# Nanobody mutations at the interface with a DUF3850 domain

The target is a DUF3850 domain-containing protein from Enterobacterales.

Target sequence: MRKIHCLKITPEHFEAVCNGTKKAELRINDRNFHCGDYLLLCEFKSEFTPDVILVEVTHILPVKDFINSGSDWVVLSISTTPHDYAIEILAAKLRELS

Starting nanobody, numbered sequentially along the chain: EVQLVESGGGLVKPGGSLRLSCAASGFPVDSAFVAWFRQAPGKEREFVSAIMGDGGTYYVDSVKGRFTISRDNAKNSLYLQMNSLRAEDTAVYYCAALLFDPGTPSLLGYWGQGTLVTVSS

All structures and changes in binding described here are predictions, not measurements.

## The CDR2 and CDR3 loops

The first candidate combines G to V at position 53 with L to W at position 98, and under these mutations predicted affinity falls far below that of the starting sequence. Originally, binder G53 grazes target P50, while binder L98 rests on the target helix at L90, K93 and L94. The candidate cannot be placed reliably on the target. Tryptophan may be too bulky for this site, but the mutations are not separated. The start remains the parent sequence, on which the next candidate is built.

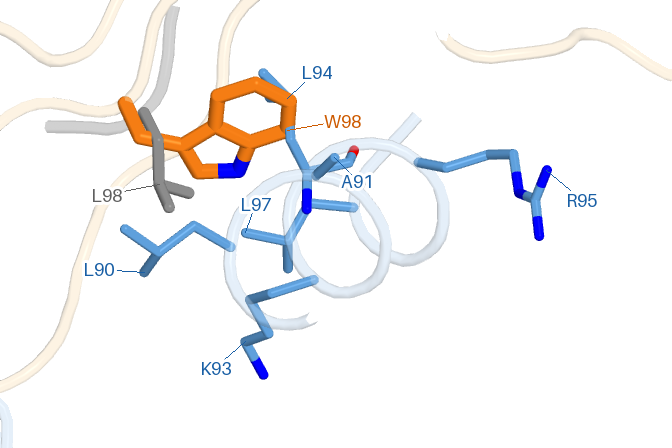
L to W at position 98, laid onto the parent's pose near target L90, K93 and L94, with the old side chain gray, the new one orange and target residues blue. Throughout, dashed lines are the polar contacts of just the one model drawn; some don't hold up in repeat predictions, and the text doesn't count them.

Given F to V at position 100, the binder is predicted to bind the target better. This CDR3 phenylalanine contacts target C6 and F48; valine keeps both and also reaches target C42. A compact, branched side chain may fit the nonpolar strand surface more easily than a ring does. This candidate becomes the parent sequence.

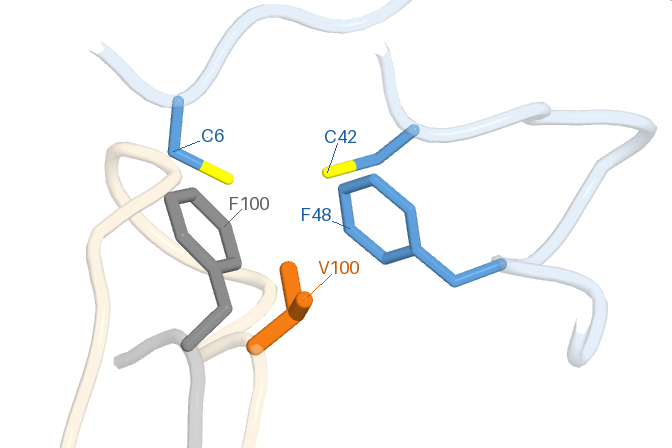
F to V at position 100, with target C6, C42 and F48.

The candidate with A to G at position 96 is predicted to engage the target about as strongly as the parent sequence does. Removing the methyl group at the base of CDR3 leaves only a marginal contact with target L94, while binder W111 gains a hydrogen bond to the backbone of target L97. The methyl appears dispensable, or its loss is offset. Alanine is retained.

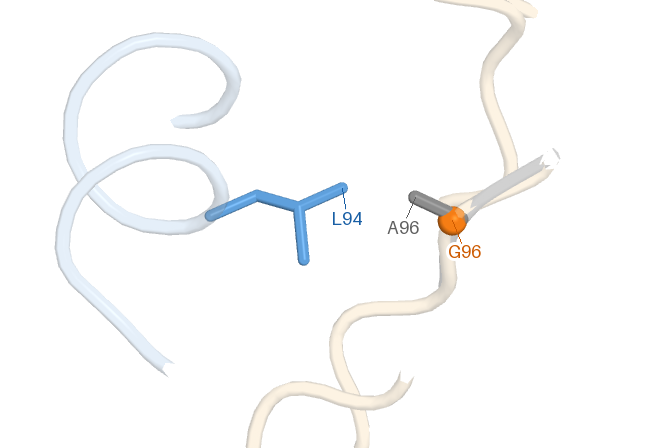
A to G at position 96, with target L94.

T to S at position 57 leaves the binder's modelled hold on the target roughly as it was. Neither of these small hydroxyl-bearing residues makes a lasting target contact from this CDR2 position, which is consistent with the outcome. The mutation is not carried forward.

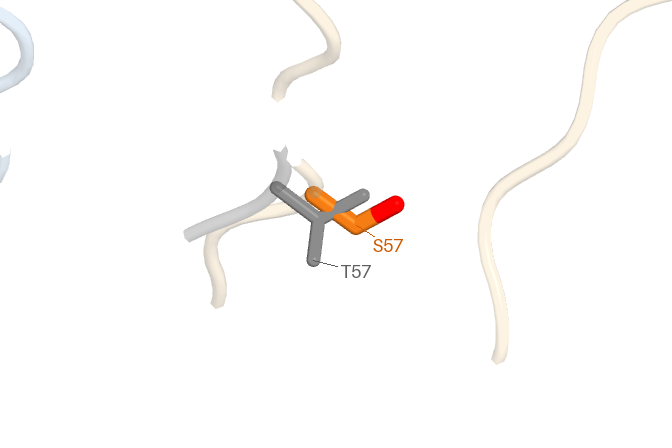
T to S at position 57, with no target residue near enough to be drawn.

## CDR3 along the target helix

Under G to Y at position 109, the computed affinity moves downward. Glycine lies at the edge of contact with target L94 and L97. Tyrosine settles against L97, but binder L107 loses its contact with target K93. The added ring, or the loss of glycine's backbone freedom, may shift the neighboring part of CDR3. The parent sequence is unchanged.

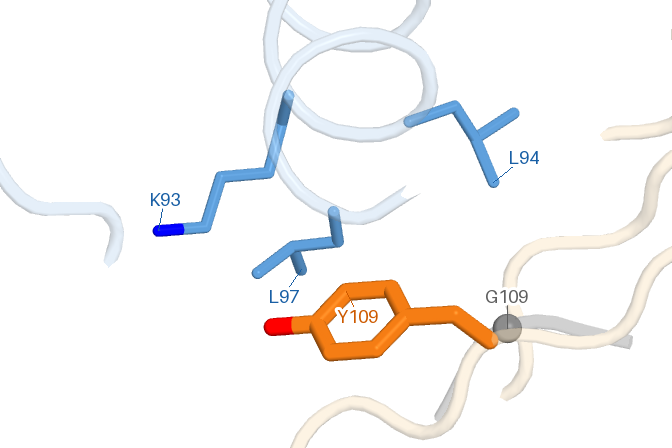
G to Y at position 109, with target K93, L94 and L97.

If the binder is given L to D at position 107, it is expected to bind far worse. Leucine spans target strand residues I4, C6 and L40 and the helix residue K93. Aspartate keeps only K93, with which it forms a salt bridge, and binder L98 comes away from target L90. Binder P102 gains contact with target K8, and binder W111 hydrogen-bonds to the backbone of target L94. These gains apparently cannot repay replacing a hydrophobic anchor with a charge, and leucine stays.

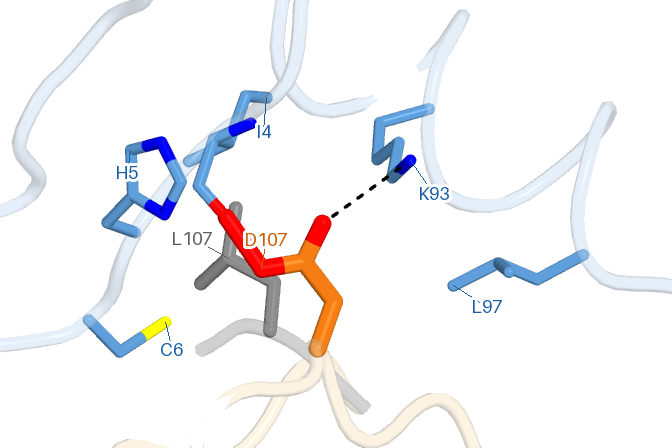
L to D at position 107, with the parent laid onto the new pose beside target I4, C6 and K93.

The candidate with L to V at position 98 is expected to engage the target far less strongly than the parent sequence. Leucine touches target L90 and L94, whereas the shorter valine reaches only L94. The backbone hydrogen bond linking binder R45 and target R95 also disappears. Leucine's length seems necessary to span adjacent turns of the helix, and the mutation is dropped.

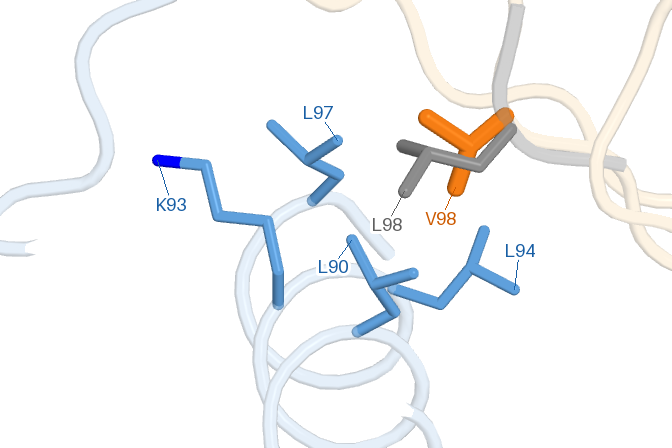
L to V at position 98, with target L90, K93, L94 and L97.

L to F at position 98 leaves the predicted hold much looser. Phenylalanine keeps target L90 and L94 and adds K93 and L97, but binder L107 no longer meets target K93. The ring may gain its contacts by crowding its neighbors. With both a smaller and a larger residue disfavored, this site appears to select for the shape of leucine, which is retained.

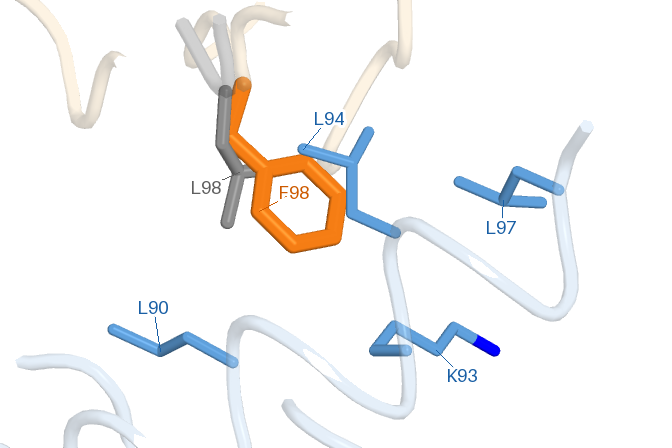
L to F at position 98, with target L90, K93, L94 and L97.

Under L to F at position 107 together with G to D at position 109, predicted affinity drops sharply. Binder F107 keeps leucine's contacts with target I4, C6, L40 and K93 and extends to target L97, which binder D109 now also contacts. The backbone hydrogen bond between binder R45 and target R95 is lost. Extra bulk or a charge beside a nonpolar residue could be responsible; neither is isolated, and neither mutation is kept.

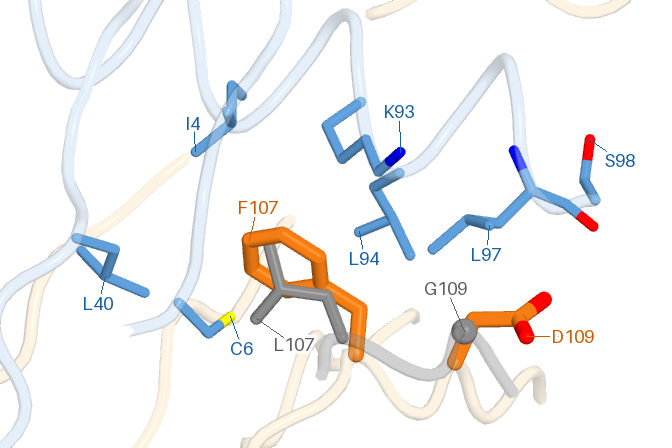
L to F at position 107 and G to D at position 109, with target I4, C6, L40, K93 and L97.

## The target strand around C6 and K8

With P to L at position 105, the binder is predicted to bind better. This CDR3 proline lies against target C6, L7, K8 and F48, and leucine keeps all but L7. The contacts alone do not explain the gain, although leucine may cover the nonpolar surface more closely or release a backbone constraint. The parent sequence now carries both V100 and L105.

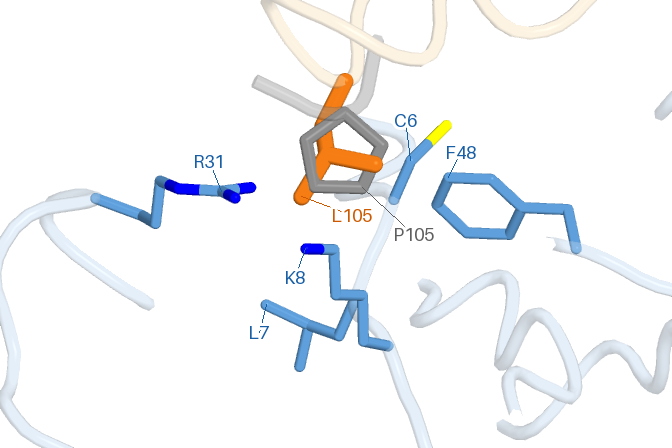
P to L at position 105, with target C6, L7, K8 and F48.

The candidate with V to I at position 100 and L to D at position 105 is predicted to engage the target less strongly than this new parent sequence. Binder V100 here contacts target C6 and C42, and isoleucine adds F48. Aspartate exchanges leucine's packing against target C6, K8 and F48 for salt bridges to target K8 and R31. The ion pairs may be worth less than the packing they replace, though isoleucine could contribute. Both mutations are set aside.

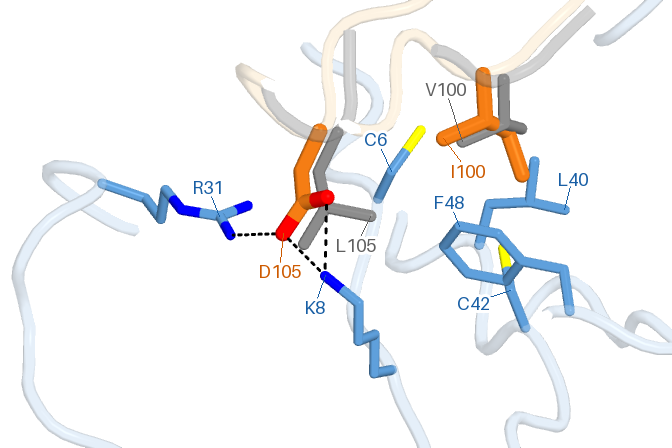
V to I at position 100 and L to D at position 105, with target C6, K8, R31, C42 and F48.

L to H at position 107 loosens the modelled hold on the target. Histidine preserves the contacts with target I4, C6 and K93 and adds a hydrogen bond to the I4 backbone, while binder V100 loses target C42. Withdrawing a polar ring from water probably costs more than the hydrogen bond returns. Leucine is kept.

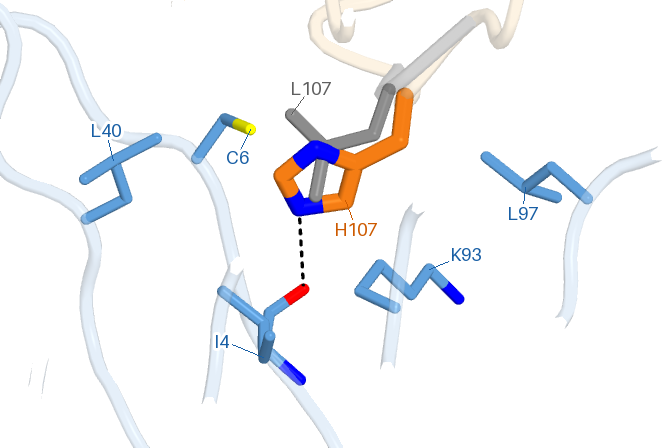
L to H at position 107, with target I4, C6, L40 and K93.

Under G to K at position 56 and L to D at position 105, the computed affinity declines. Lysine reaches from CDR2 to target H83, where glycine has no stable contact. Aspartate again trades packing for salt bridges with target K8 and R31, and binder V100 loses target C42. A decline in both candidates containing D105 points toward that residue, although it is never tested alone. The parent sequence stands.

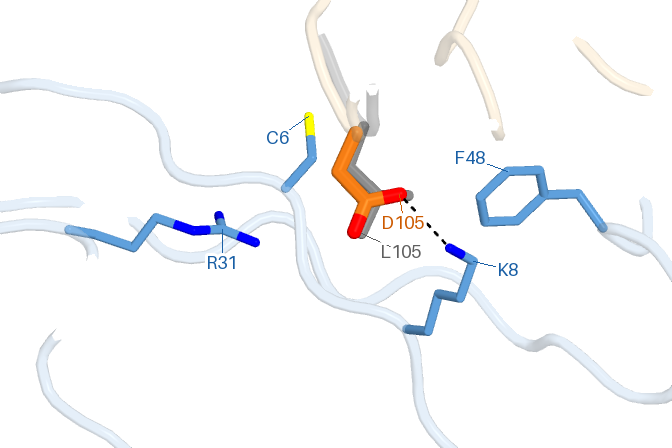
L to D at position 105, with target C6, K8, R31 and F48.

## The target's P50 loop and helical face

If the binder is given V to M at position 34 and D to S at position 54, it is expected to bind better. Position 34, in CDR1, makes no persistent target contact with either residue. In CDR2, aspartate brushes target H83, whereas serine lies lightly beside target P50 and D51. Removing a negative charge near D51 may help, as may altered packing inside the nanobody, but these slight contacts do not settle the cause. Both mutations enter the parent sequence.

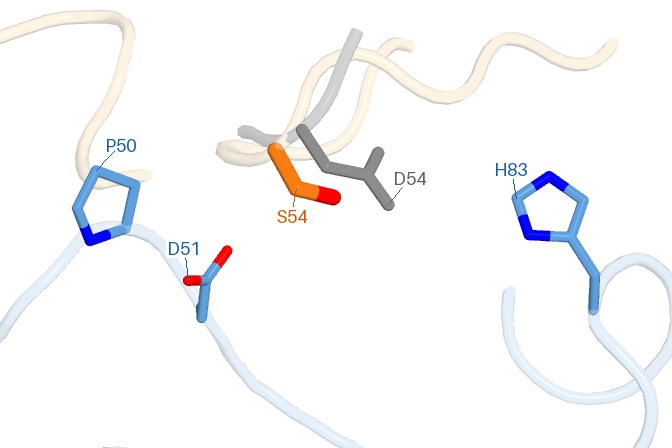
D to S at position 54, with target P50, D51 and H83.

The candidate with A to W at position 50 is expected to engage the target far less strongly than the parent sequence. The CDR2 alanine only skims target I87, while tryptophan covers I87, L90 and A91. Binder F33, in CDR1, loses target I87, A91 and L94 and meets target L40 and V52 instead. Tryptophan seems to displace a ring that already serves the helix well, and alanine is retained.

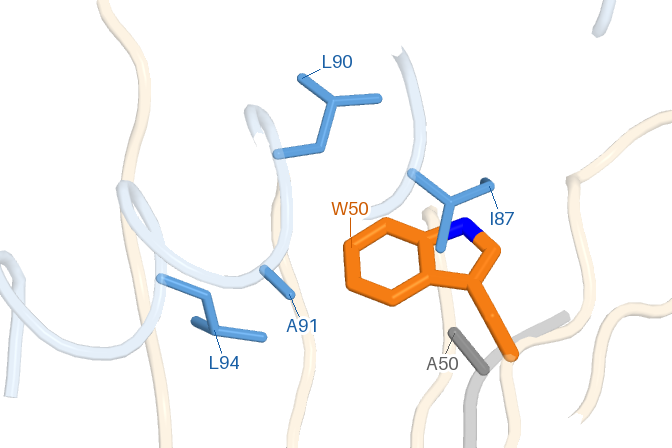
A to W at position 50, with target I87, L90, A91 and L94.

G to S at position 53 leaves the predicted hold essentially as it was. Serine turns a glancing contact with target P50 into packing and a hydrogen bond to its backbone. Binder S54 and T57 also gain backbone hydrogen bonds, with target P50 and H83 respectively. Such bonds may do little more than replace bonds to water. The mutation is not adopted.

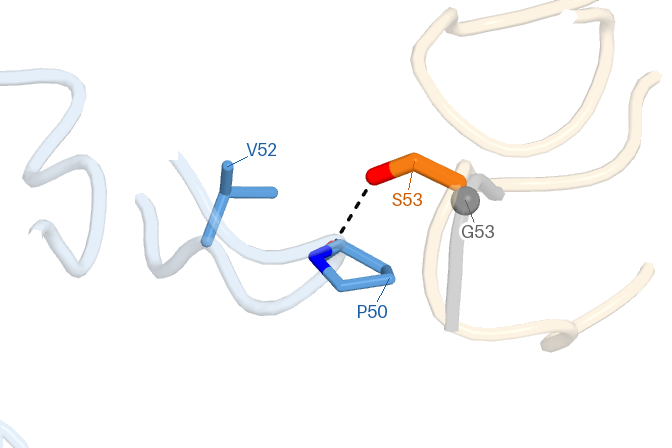
G to S at position 53, with target P50 and V52.

Under L to F at position 108, the computed affinity hardly moves. Either side chain at this CDR3 position only just reaches target L97, so the ring finds little additional surface to cover. The parent sequence keeps leucine.

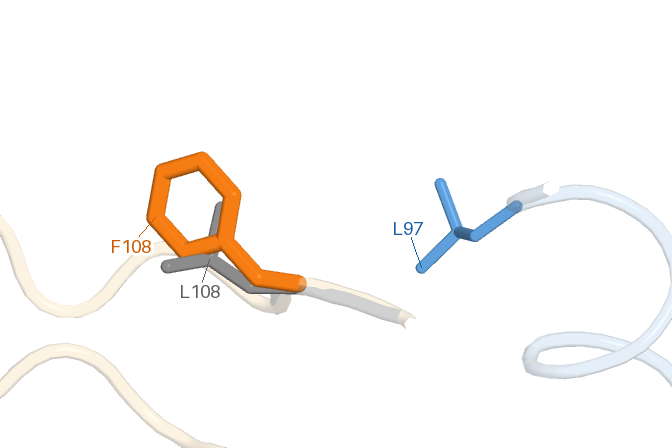
L to F at position 108, with target L97.

Given A to Y at position 96, the binder is predicted to bind far worse. Alanine sits directly against target L94, and the tyrosine candidate yields no dependable model of the complex. Since glycine is tolerated here, a lack of room for the ring is a plausible cause. Alanine stays.

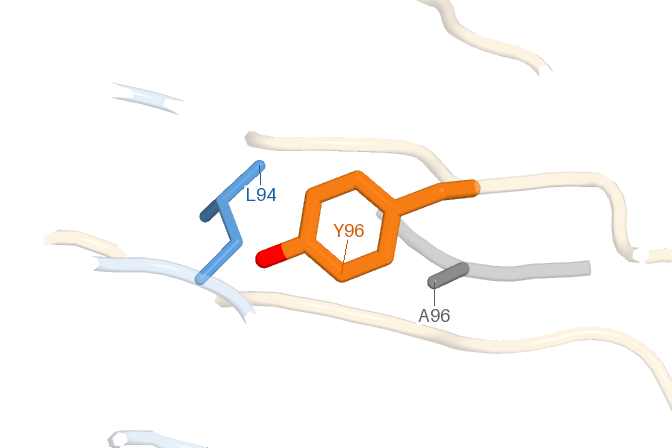
A to Y at position 96, with target L94.

The candidate with S to R at position 54 is predicted to engage the target about as strongly as the parent sequence. Arginine replaces serine's faint contacts near target P50 and D51 with a salt bridge to D51. The cost of desolvating and ordering a long side chain may cancel that attraction. Serine is retained.

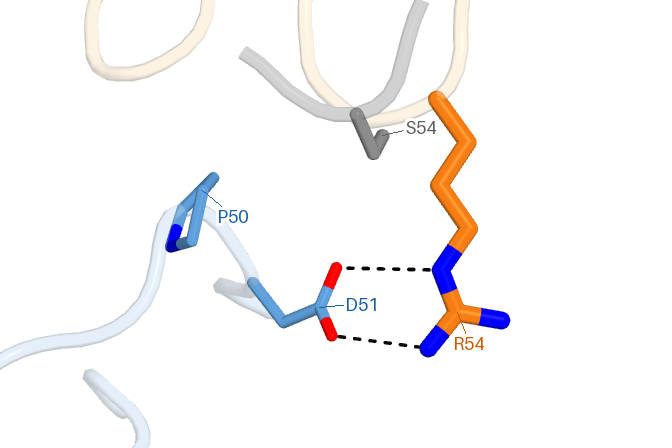
S to R at position 54, with target P50 and D51.

## The whole interface

The best design overall carries V to M at position 34, D to S at position 54, F to V at position 100 and P to L at position 105. It is predicted to bind far better than the start, and its interface is modelled with confidence.

Final sequence: EVQLVESGGGLVKPGGSLRLSCAASGFPVDSAFMAWFRQAPGKEREFVSAIMGSGGTYYVDSVKGRFTISRDNAKNSLYLQMNSLRAEDTAVYYCAALLVDPGTLSLLGYWGQGTLVTVSS

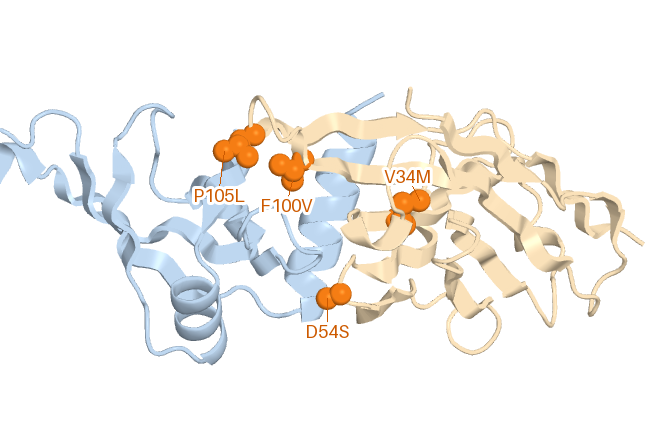
The final complex, with the target pale blue, the binder pale orange and side chains that differ from the start shown as orange spheres.

The predictions favor a largely hydrophobic binder surface closely fitted to the target's helix and adjoining strands. Binder F33, F37, F47, M52, Y58, A96, L98 and W111 cover the helical face formed by target I87, L90, A91 and L94. Binder E44 and R45 add polar contacts to target R95, as binder Y58 does to target E88. On the strand side, binder V100, L105 and L107 converge on target C6, with L107 extending to target I4 and K93, and binder P102 and L105 meeting target F48.

Among the residues tried, the predictions prefer leucine at binder positions 98, 105 and 107, valine at 100, small side chains at 50 and 96, and glycine at 109, with M34 and S54 favored as a pair. They disfavor large rings at 50, 96, 98 and 109, a shortened side chain at 98, and polar or charged replacements at 107 and probably 105. New salt bridges and hydrogen bonds bring no clear predicted benefit at the target's P50 loop, and they appear to be a poor exchange for well-fitted aliphatic packing around target C6.